# Substitutions in a minibinder against a NadR/Ttd14 AAA domain protein

The target is a NadR/Ttd14 AAA domain-containing protein from Photobacterium damselae.

Target sequence: MTGCVILTGGPGAGKTSVINWLAQQGWLTFEEASRYLIIEQSQHDNGILPWTDLPRFADLCFAMMSEQKRAAKQQPWAFCDRAMGDICAYLALGNQAISVELKRACSGYYPQVFVFTPKQEIYQQDSERPHTFAEAMVIHQQLVATYQQLGYQVVEVPWGEIKKRAEWILARLELESLK

Starting binder sequence: MRRRRRRRAVRRLMRKILRYIIKRKKVNPYMLFILDLIEDADFTPQQLRNIVRSADFSDEDMEEFEEEFKELE

Computed backbone of the complex, before any changes:
Amino acid sequence: MTGCVILTGGPGAGKTSVINWLAQQGWLTFEEASRYLIIEQSQHDNGILPWTDLPRFADLCFAMMSEQKRAAKQQPWAFCDRAMGDICAYLALGNQAISVELKRACSGYYPQVFVFTPKQEIYQQDSERPHTFAEAMVIHQQLVATYQQLGYQVVEVPWGEIKKRAEWILARLELESLK
Amino acid sequence: MRRRRRRRAVRRLMRKILRYIIKRKKVNPYMLFILDLIEDADFTPQQLRNIVRSADFSDEDMEEFEEEFKELE
């Protein structure tokens, strides 16, 4: 398997819209594990949530992403909305240990990781946003540094319209739209 | 519609809960990002109760949230 492609980035960067466009075109995509798990875990009165037990929540994300990585082998190309390296970045920001198993699991994705960079204009216009643009950039910088340390080539996706961003990624992979 | 108004009220309460988690807890930058990701998700009132319980808010905040939950029922 060579084509499990990581899409990552901090908040306010337009990643989700691009992944949704790729899915709409027929590409295999895997959903963001953290969002899914918070929704799923909150169904339980003793659910594992990141503000109460980050290491255990990271273990849940690891298990889910392990299944996504395994399932991605069913097609030549798949797009992952974040991946194992994101868990490593989360743990690093939380001053938590990174297990040998997790670090080993970070290998085997497509060698280029596409990163979506937060845009300051979006943050300045949203007074209800829970974090500042500076905090979004700390997350962004940690993600970039983490994937670089894992040996990936980090590639910034140029800002633009959703379709053009998706096509730019596909062109970089030497793929064409499935339409 | 009664269903649409309840859904809006639930979403408004979730945003209030997120603001309280951010202001009352010392969350790292990753947790702020996670909280931003879920602000537009559709939670049930029971899920919100579970979230509030998991955040270990003060008795004062819990009393306020209990009043909010009663208004949803």
């Amino acid at each position: 398997m060579t084509g499990c492609v990581i899409l990552t980035g901090g908040p306010g960067a337009g990643k989700t819209s691009v992944i949704n466009w790729l899915a709409q075109q027929g590409w295999l995509t895997f959903e963001e594990a953290s969002r899914y798990l918070i929704i799923e875990q909150s169904q339980h009165d003793n659910g594992i949530l990141p503000w109460t037990d980050l290491p255990r929540f990271a273990d849940l994300c690891f298990a889910m992403m392990s299944e996504q990585k395994r399932a991605a082998k069913q097609q030549p190309w798949a797009f992952c909305d974040r991946a194992m390296g994101d868990i490593c970045a989360y743990l690093a920001l939380g001053n938590q240990a990174i297990s040998v198993e997790l670090k080993r699991a970070c290998s085997g994705y497509y060698p280029q990781v596409f990163v979506f960079t937060p845009k300051q204009e979006i943050y300045q216009q949203d007074s209800e946003r829970p974090h500042t643009f500076a905090e979004a950039m700390v997350i962004h910088q940690q993600l970039v540094a983490t994937y670089q340390q894992l040996g990936y080539q980090v590639v910034e996706v140029p800002w633009g319209e959703i379709k053009k961003r998706a096509e730019w990624i596909l062109a970089r992979l030497e793929l064409e739209s499935l339409k | 519609m009664r269903r649409r108004r309840r859904r809006r009220a639930v979403r408004r309460l979730m945003r209030k809960i997120l603001r309280y988690i951010i202001k009352r807890k010392k969350v790292n930058p990753y947790m702020l990002f996670i909280l931003d990701l879920i602000e537009d998700a559709d939670f049930t009132p029971q899920q919100l109760r579970n979230i509030v319980r998991s955040a270990d808010f003060s008795d004062e905040d819990m009393e306020e949230f209990e009043e909010e939950f009663k208004e949803l029922e």

All structures here are computed models, and all binding outcomes are predictions rather than measurements.

## P29W/Y30I

In binder helix 2, Pro29 has no steady target contact, while Tyr30 rests on the target's Leu54 and Tyr90. Does P29W/Y30I retain, exceed or fall short of the starting sequence's binding?

Result: It is predicted to retain it, and the start remains the parent sequence. Trp29 reaches target Leu93, while Ile30 keeps only Leu54, so gain and loss may cancel.

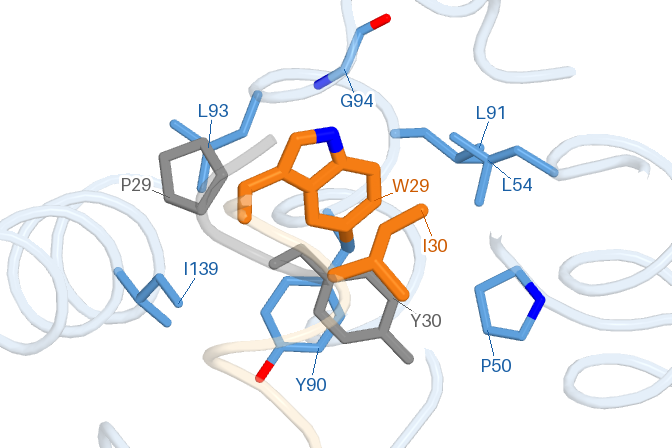
P29W/Y30I near target Leu54, Tyr90 and Leu93, with old side chains gray, new ones orange and target residues blue. Only one of the repeated predictions is pictured each time, with dashes for its possible hydrogen bonds; only those that persist from model to model count as bonds in the text.

## N28S/D40E

In the binder's loops, Asn28 grazes target Leu93 and Gly94, and Asp40 forms a salt bridge with Arg35. Is N28S/D40E likely to reinforce the interaction?

Result: No, it is likely left as is, and the parent stays. Ser28 has no steady contact, and Glu40 trades the bridge for target Thr16. Binder Glu39 no longer sits near the like-charged target Asp126, which may compensate.

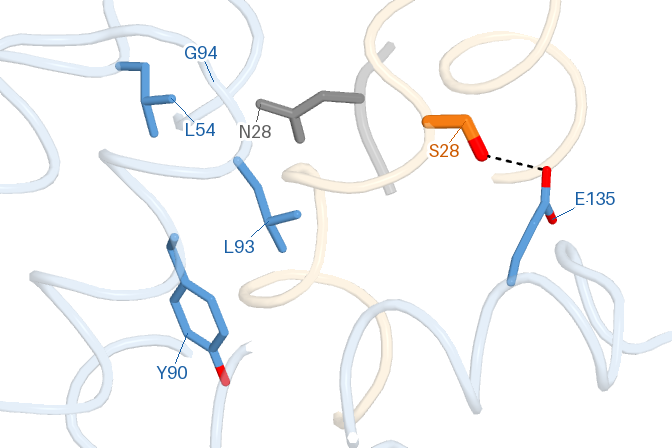
N28S with target Leu93 and Gly94.

## I21A/Y30H

Binder Ile21, in helix 1, lies against target Trp51, and Tyr30 against Leu54 and Tyr90. What is the call on I21A/Y30H: keep, cut or indifferent?

Result: Cut; predicted binding worsens. Ala21 and binder Met31 both lose Trp51, although binder Val27 gains it, and His30 moves to target Leu93. Thinner hydrophobic cover on Trp51 is a plausible cause.

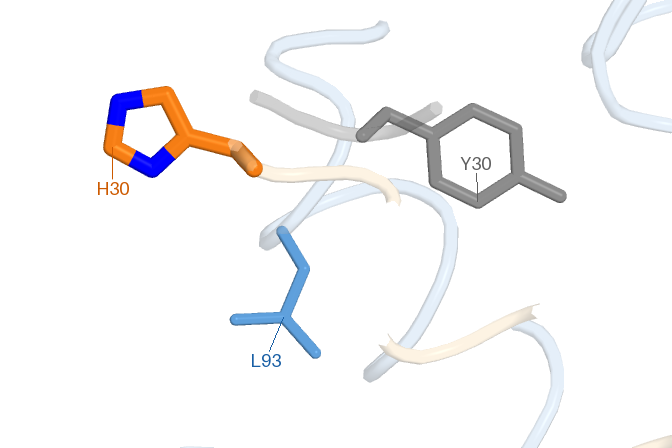
Y30H with target Leu93, the old binder overlaid on the new pose.

## Y30E/F33Y

In binder helix 2, Tyr30 meets target Leu54 and Tyr90, and Phe33 meets Arg82 and Ile139. How does Y30E/F33Y compare with the parent sequence?

Result: It is expected to retain the parent's binding and is not adopted. Glu30 touches only target Leu93, but Tyr33 adds Tyr90 and Leu143, perhaps offsetting the lost ring.

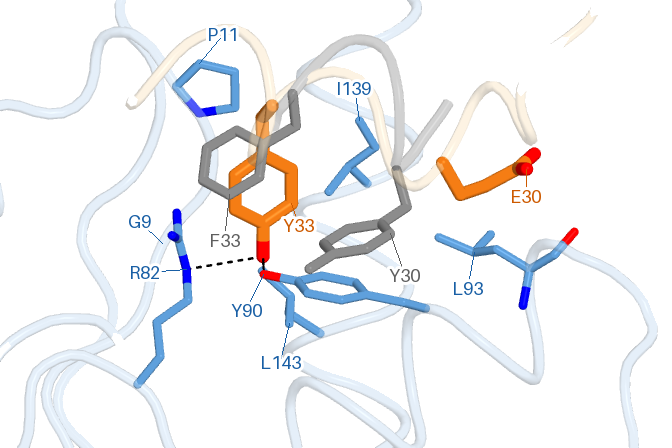
Y30E/F33Y among target Arg82, Tyr90, Leu93, Ile139 and Leu143.

## I22Y/I34F

Binder Ile22, in helix 1, has no steady contact, while Ile34, in helix 2, touches target Ile38 and Pro50. Is I22Y/I34F likely to strengthen the interaction?

Result: Yes, it is likely reinforced, and this variant becomes the parent sequence. Phe34 extends to target Ser34, Leu54, Phe57 and Tyr90, apparently filling a largely hydrophobic pocket. Tyr22 meets target Pro130 and His131 and hydrogen-bonds to Glu135. Either substitution could be responsible.

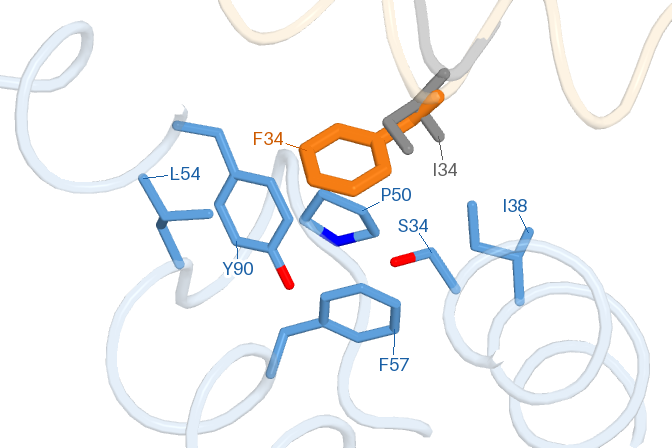
I34F among target Ile38, Pro50, Leu54, Phe57 and Tyr90.

## F33M/L37M

In binder helix 2, Phe33 contacts target Arg82, Tyr90 and Ile139; Leu37 touches Glu32 and makes a backbone hydrogen bond to Arg35. Is F33M/L37M a keep, a cut or indifferent?

Result: Indifferent; modelled binding is flat, so the parent stays. Met33 exchanges Arg82 and Tyr90 for target Gly10 and Pro11. Met37 adds Ser34 and Arg82, possibly covering that loss.

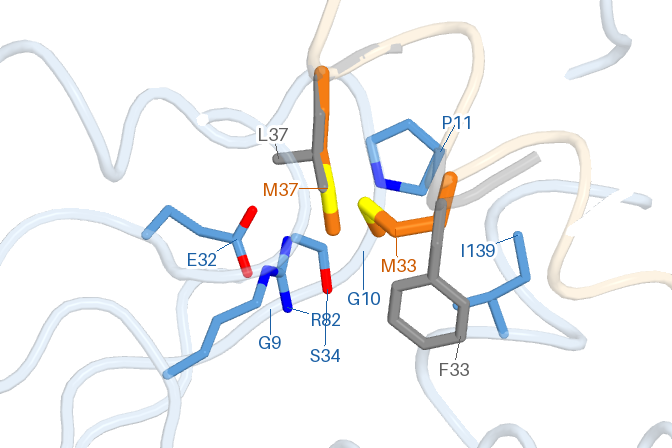
F33M/L37M near target Pro11, Glu32, Arg82 and Ile139.

## Y30F/L32A

In binder helix 2, Tyr30 contacts target Leu54, Tyr90, Leu93 and Gly94, while Leu32 contacts His131 and Glu135. Does Y30F/L32A match, exceed or trail the parent sequence?

Result: It is predicted to match it and is not adopted. Phe30 keeps the same neighbors, and Ala32 has no steady contact. Both the hydroxyl and the leucine side chain seem dispensable here.

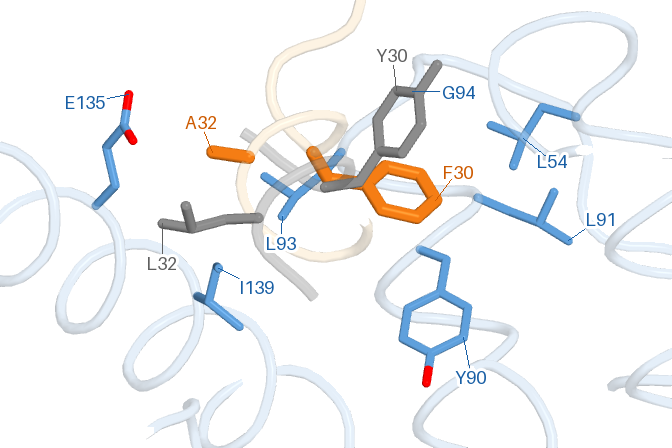
Y30F/L32A near target Leu54, Tyr90 and Glu135.

## R15Y/D40S

Binder Arg15, in helix 1, brushes target Glu128, and loop residue Asp40 pairs with Arg35. Is R15Y/D40S likely to reinforce the interaction?

Result: No, it is likely undermined, and the parent stays. Tyr15 only skims target Glu128 and Pro130, and Ser40 reduces the salt bridge to a hydrogen bond. Losing these charges may outweigh contacts gained elsewhere.

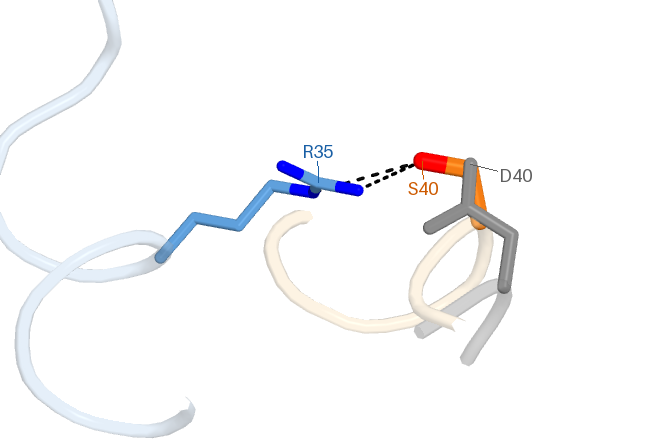
D40S with target Arg35.

## R15Y/N28W

Binder Arg15 lightly touches target Glu128, as loop residue Asn28 does Leu93 and Gly94. Should R15Y/N28W be kept, cut or treated as indifferent?

Result: Cut; predicted binding worsens. Both new rings reach the target loop spanning Glu128 to His131. However, binder Asp36 loses its salt bridge to Arg129, Tyr22 its bond to Glu135, and Phe34 its contact with Leu54. The added bulk may displace better interactions.

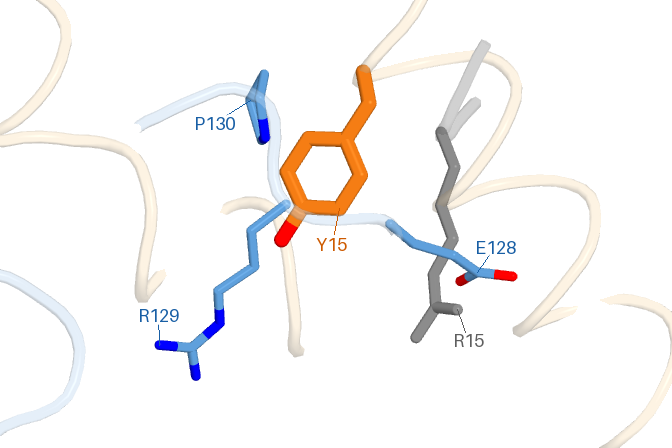
R15Y with target Glu128, Arg129 and Pro130.

## Y30L/L37M

Binder Tyr30 lies against target Leu54, Tyr90, Leu93 and Gly94; Leu37 touches Glu32 and bonds through its backbone to Arg35. Does Y30L/L37M retain, exceed or fall short of the parent's binding?

Result: It is predicted to exceed it and becomes the parent sequence. Leu30 keeps only Leu54, while Met37 adds target Arg82. Binder Arg15 gains a salt bridge to Asp126 and Pro29 reaches Leu91, though contacts with Glu135 and Ile139 lapse. The binder may seat better overall. Since L37M alongside F33M looked neutral, neither substitution earns sole credit.

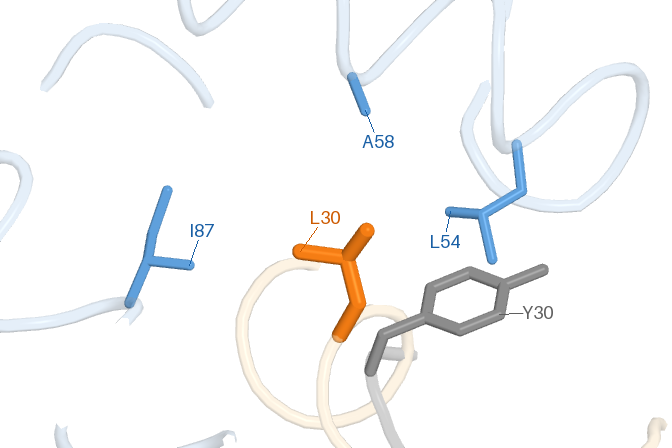
Y30L with target Leu54, Ala58 and Ile87, the old binder overlaid on the new pose.

## M31D/D36E

In binder helix 2, Met31 covers target Pro50, Trp51 and Leu54, and Asp36 hydrogen-bonds to Tyr90 and His131. Is M31D/D36E likely to strengthen the interaction?

Result: No, it is likely undermined, and the parent stays. Asp31 keeps only Trp51, placing a charge against a nonpolar patch. Glu36 gives up the hydrogen bonds for target Pro11 and a salt bridge to Arg129. Both changes could be costly.

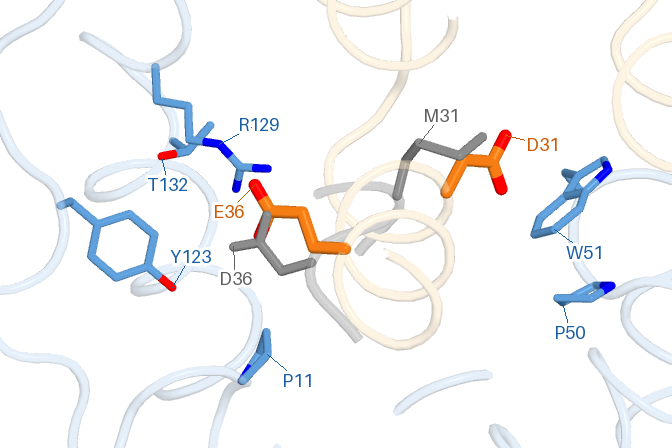
M31D/D36E near target Pro11, Trp51 and Arg129, the old binder overlaid on the new pose.

## F33M/E63K

Binder Phe33 now nestles against target Asp86, Ile87 and Tyr90, while Glu63, in helix 4, has no steady contact. What is the call on F33M/E63K?

Result: Cut; computed binding worsens. Met33 touches target Tyr90 and Ile139, Lys63 finds no partner, and binder Pro29 loses Leu91 and Gln96. F33M was tolerated earlier, so the ring may matter more in its current seat, though the charge reversal could contribute.

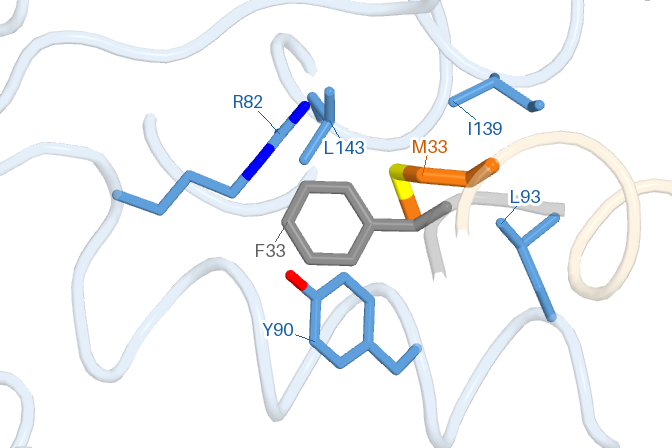
F33M near target Tyr90 and Ile139, the old binder overlaid on the new pose.

## P29A/N50S

Binder Pro29 contacts target Leu91, Gly94 and Gln96; Asn50, in helix 3, touches His44 and hydrogen-bonds to the Ser42 backbone. How does P29A/N50S compare with the parent sequence?

Result: It is expected to fall short and is dropped. Ala29 keeps Leu91 and gains a backbone bond to Gln96. Ser50 touches Ser42 without bonding, and binder Gln47 loses its bonds to Ile39 and Ser42. This disrupted polar network may explain the decline.

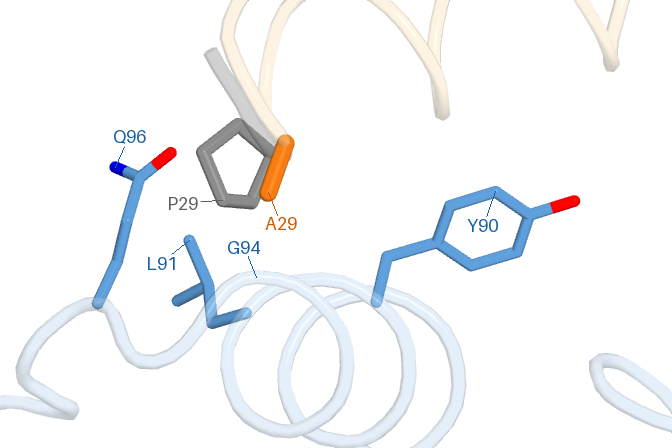
P29A with target Leu91, Gly94 and Gln96.

## V27I/D36E

Binder loop residue Val27 has no steady contact, while Asp36 bonds to target Tyr90 and His131. Is V27I/D36E likely to reinforce the interaction?

Result: No, it is likely undermined, and the parent stays. Ile27 makes no steady contact either. Glu36 bonds to Tyr90 but no longer to His131, and binder Met31 loses Leu54. Both D36E variants fare worse, suggesting that the shorter acid fits better.

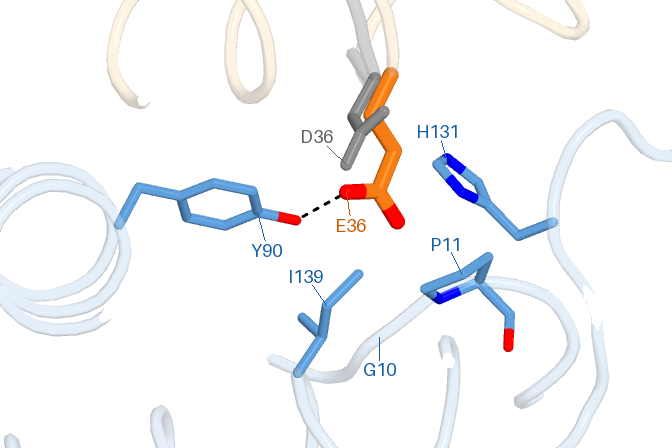
D36E with target Pro11, Tyr90 and His131.

## M37Q/A55F

Binder Met37 lies against target Glu32 and Arg82, with a backbone bond to Arg35; Ala55, in helix 3, grazes Trp51. Is M37Q/A55F a keep, a cut or indifferent?

Result: Cut; predicted binding worsens. Gln37 keeps only the backbone bond. Phe55 meets Trp51, but the binder shifts, Ile21 loses Trp51 and Arg15 loses Asp126. Lost methionine packing or crowding at Trp51 could be responsible.

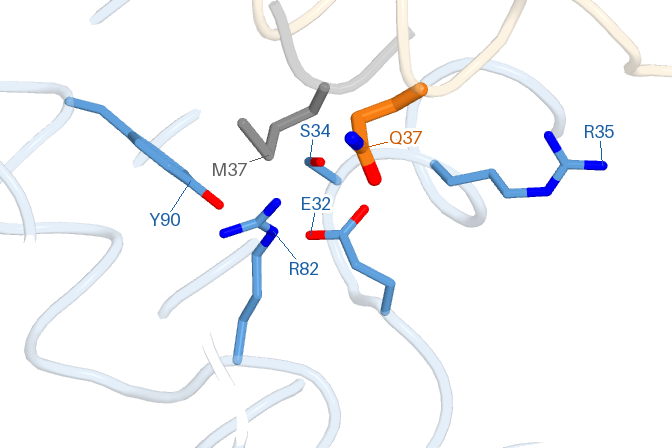
M37Q with target Glu32, Arg35 and Arg82.

## D36S/E39K

Binder Asp36 bonds to target Tyr90 and His131, and loop residue Glu39 touches Pro130 and forms a salt bridge with Arg129. Does D36S/E39K match, exceed or trail the parent sequence?

Result: It is predicted to trail it and is dropped. Ser36 makes only glancing contacts. Lys39 pairs with target Asp126 but sits near the like-charged Arg129, and binder Arg15 loses Asp126 as the pose shifts. Lost hydrogen bonds and repulsion may both contribute.

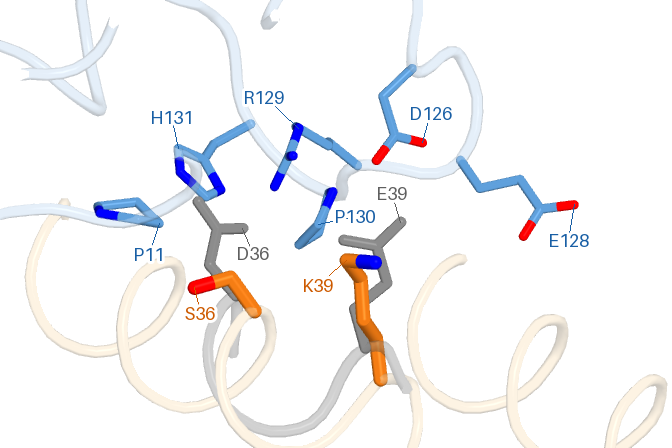
D36S/E39K near target Asp126, Arg129 and His131, the old binder overlaid on the new pose.

## F34L/E39Q

Binder Phe34 sits among target Ser34, Pro50, Leu54, Phe57, Ala58 and Cys61, while Glu39 pairs with Arg129. Is F34L/E39Q likely to strengthen the interaction?

Result: No, it is likely undermined, and the parent stays. Leu34 and Gln39 only skim the target, and the binder shifts. Leucine probably underfills the pocket, and neutral glutamine cannot form the salt bridge.

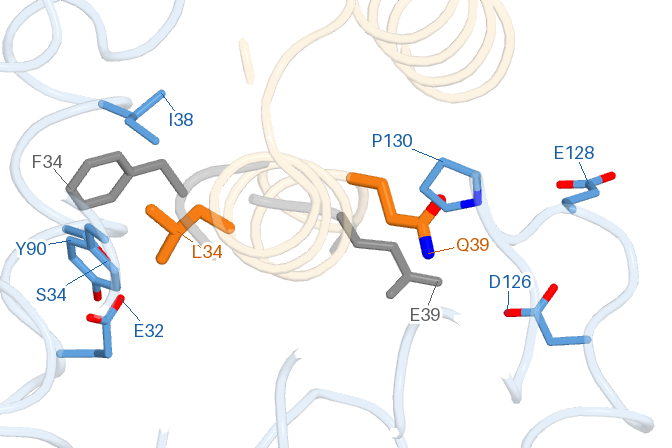
F34L/E39Q near target Ser34, Ile38 and Pro130, the old binder overlaid on the new pose.

## What does this target want from a binder?

The best design carries I22Y/Y30L/I34F/L37M. It is predicted to bind far better than the start, with a confidently modelled interface.

Final binder sequence: MRRRRRRRAVRRLMRKILRYIYKRKKVNPLMLFFLDMIEDADFTPQQLRNIVRSADFSDEDMEEFEEEFKELE

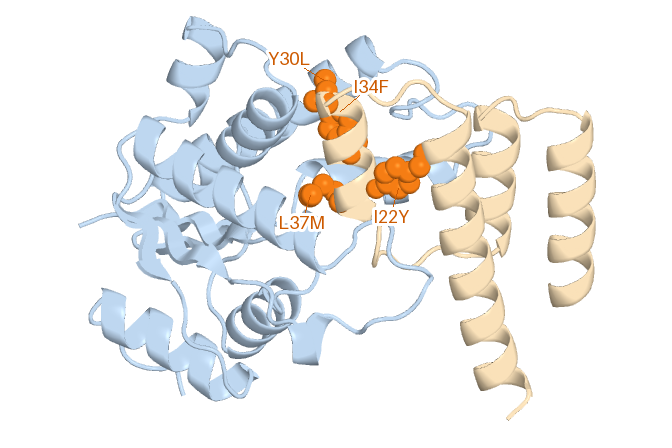
The final complex, target pale blue and binder pale orange, with side chains that differ from the start as orange spheres.

Because substitutions came in pairs, preferences at single positions are inferences. The predictions favor a hydrophobic core built on binder helix 2: Phe34 in the pocket by target Leu54 and Phe57, Phe33 against Ile87 and Tyr90, and Met37 beside Glu32 and Arg82. Binder Ile21 and Met31 cover target Trp51, and Tyr22 rests on Pro130. Position 30 tolerates varied side chains, with leucine in the best design.

Around this core, the models favor well-placed polar groups: binder Asp36 bonding to target Tyr90 and His131, Glu39 facing Arg129, Arg15 facing Asp126, and Gln47 and Asn50 bonding around Ser42. They argue against shrinking binder residues 21 or 34, putting a charge at 31, changing the length of Asp36, or removing the charges at 15 and 39. Added aromatic bulk appears unhelpful when it displaces existing contacts.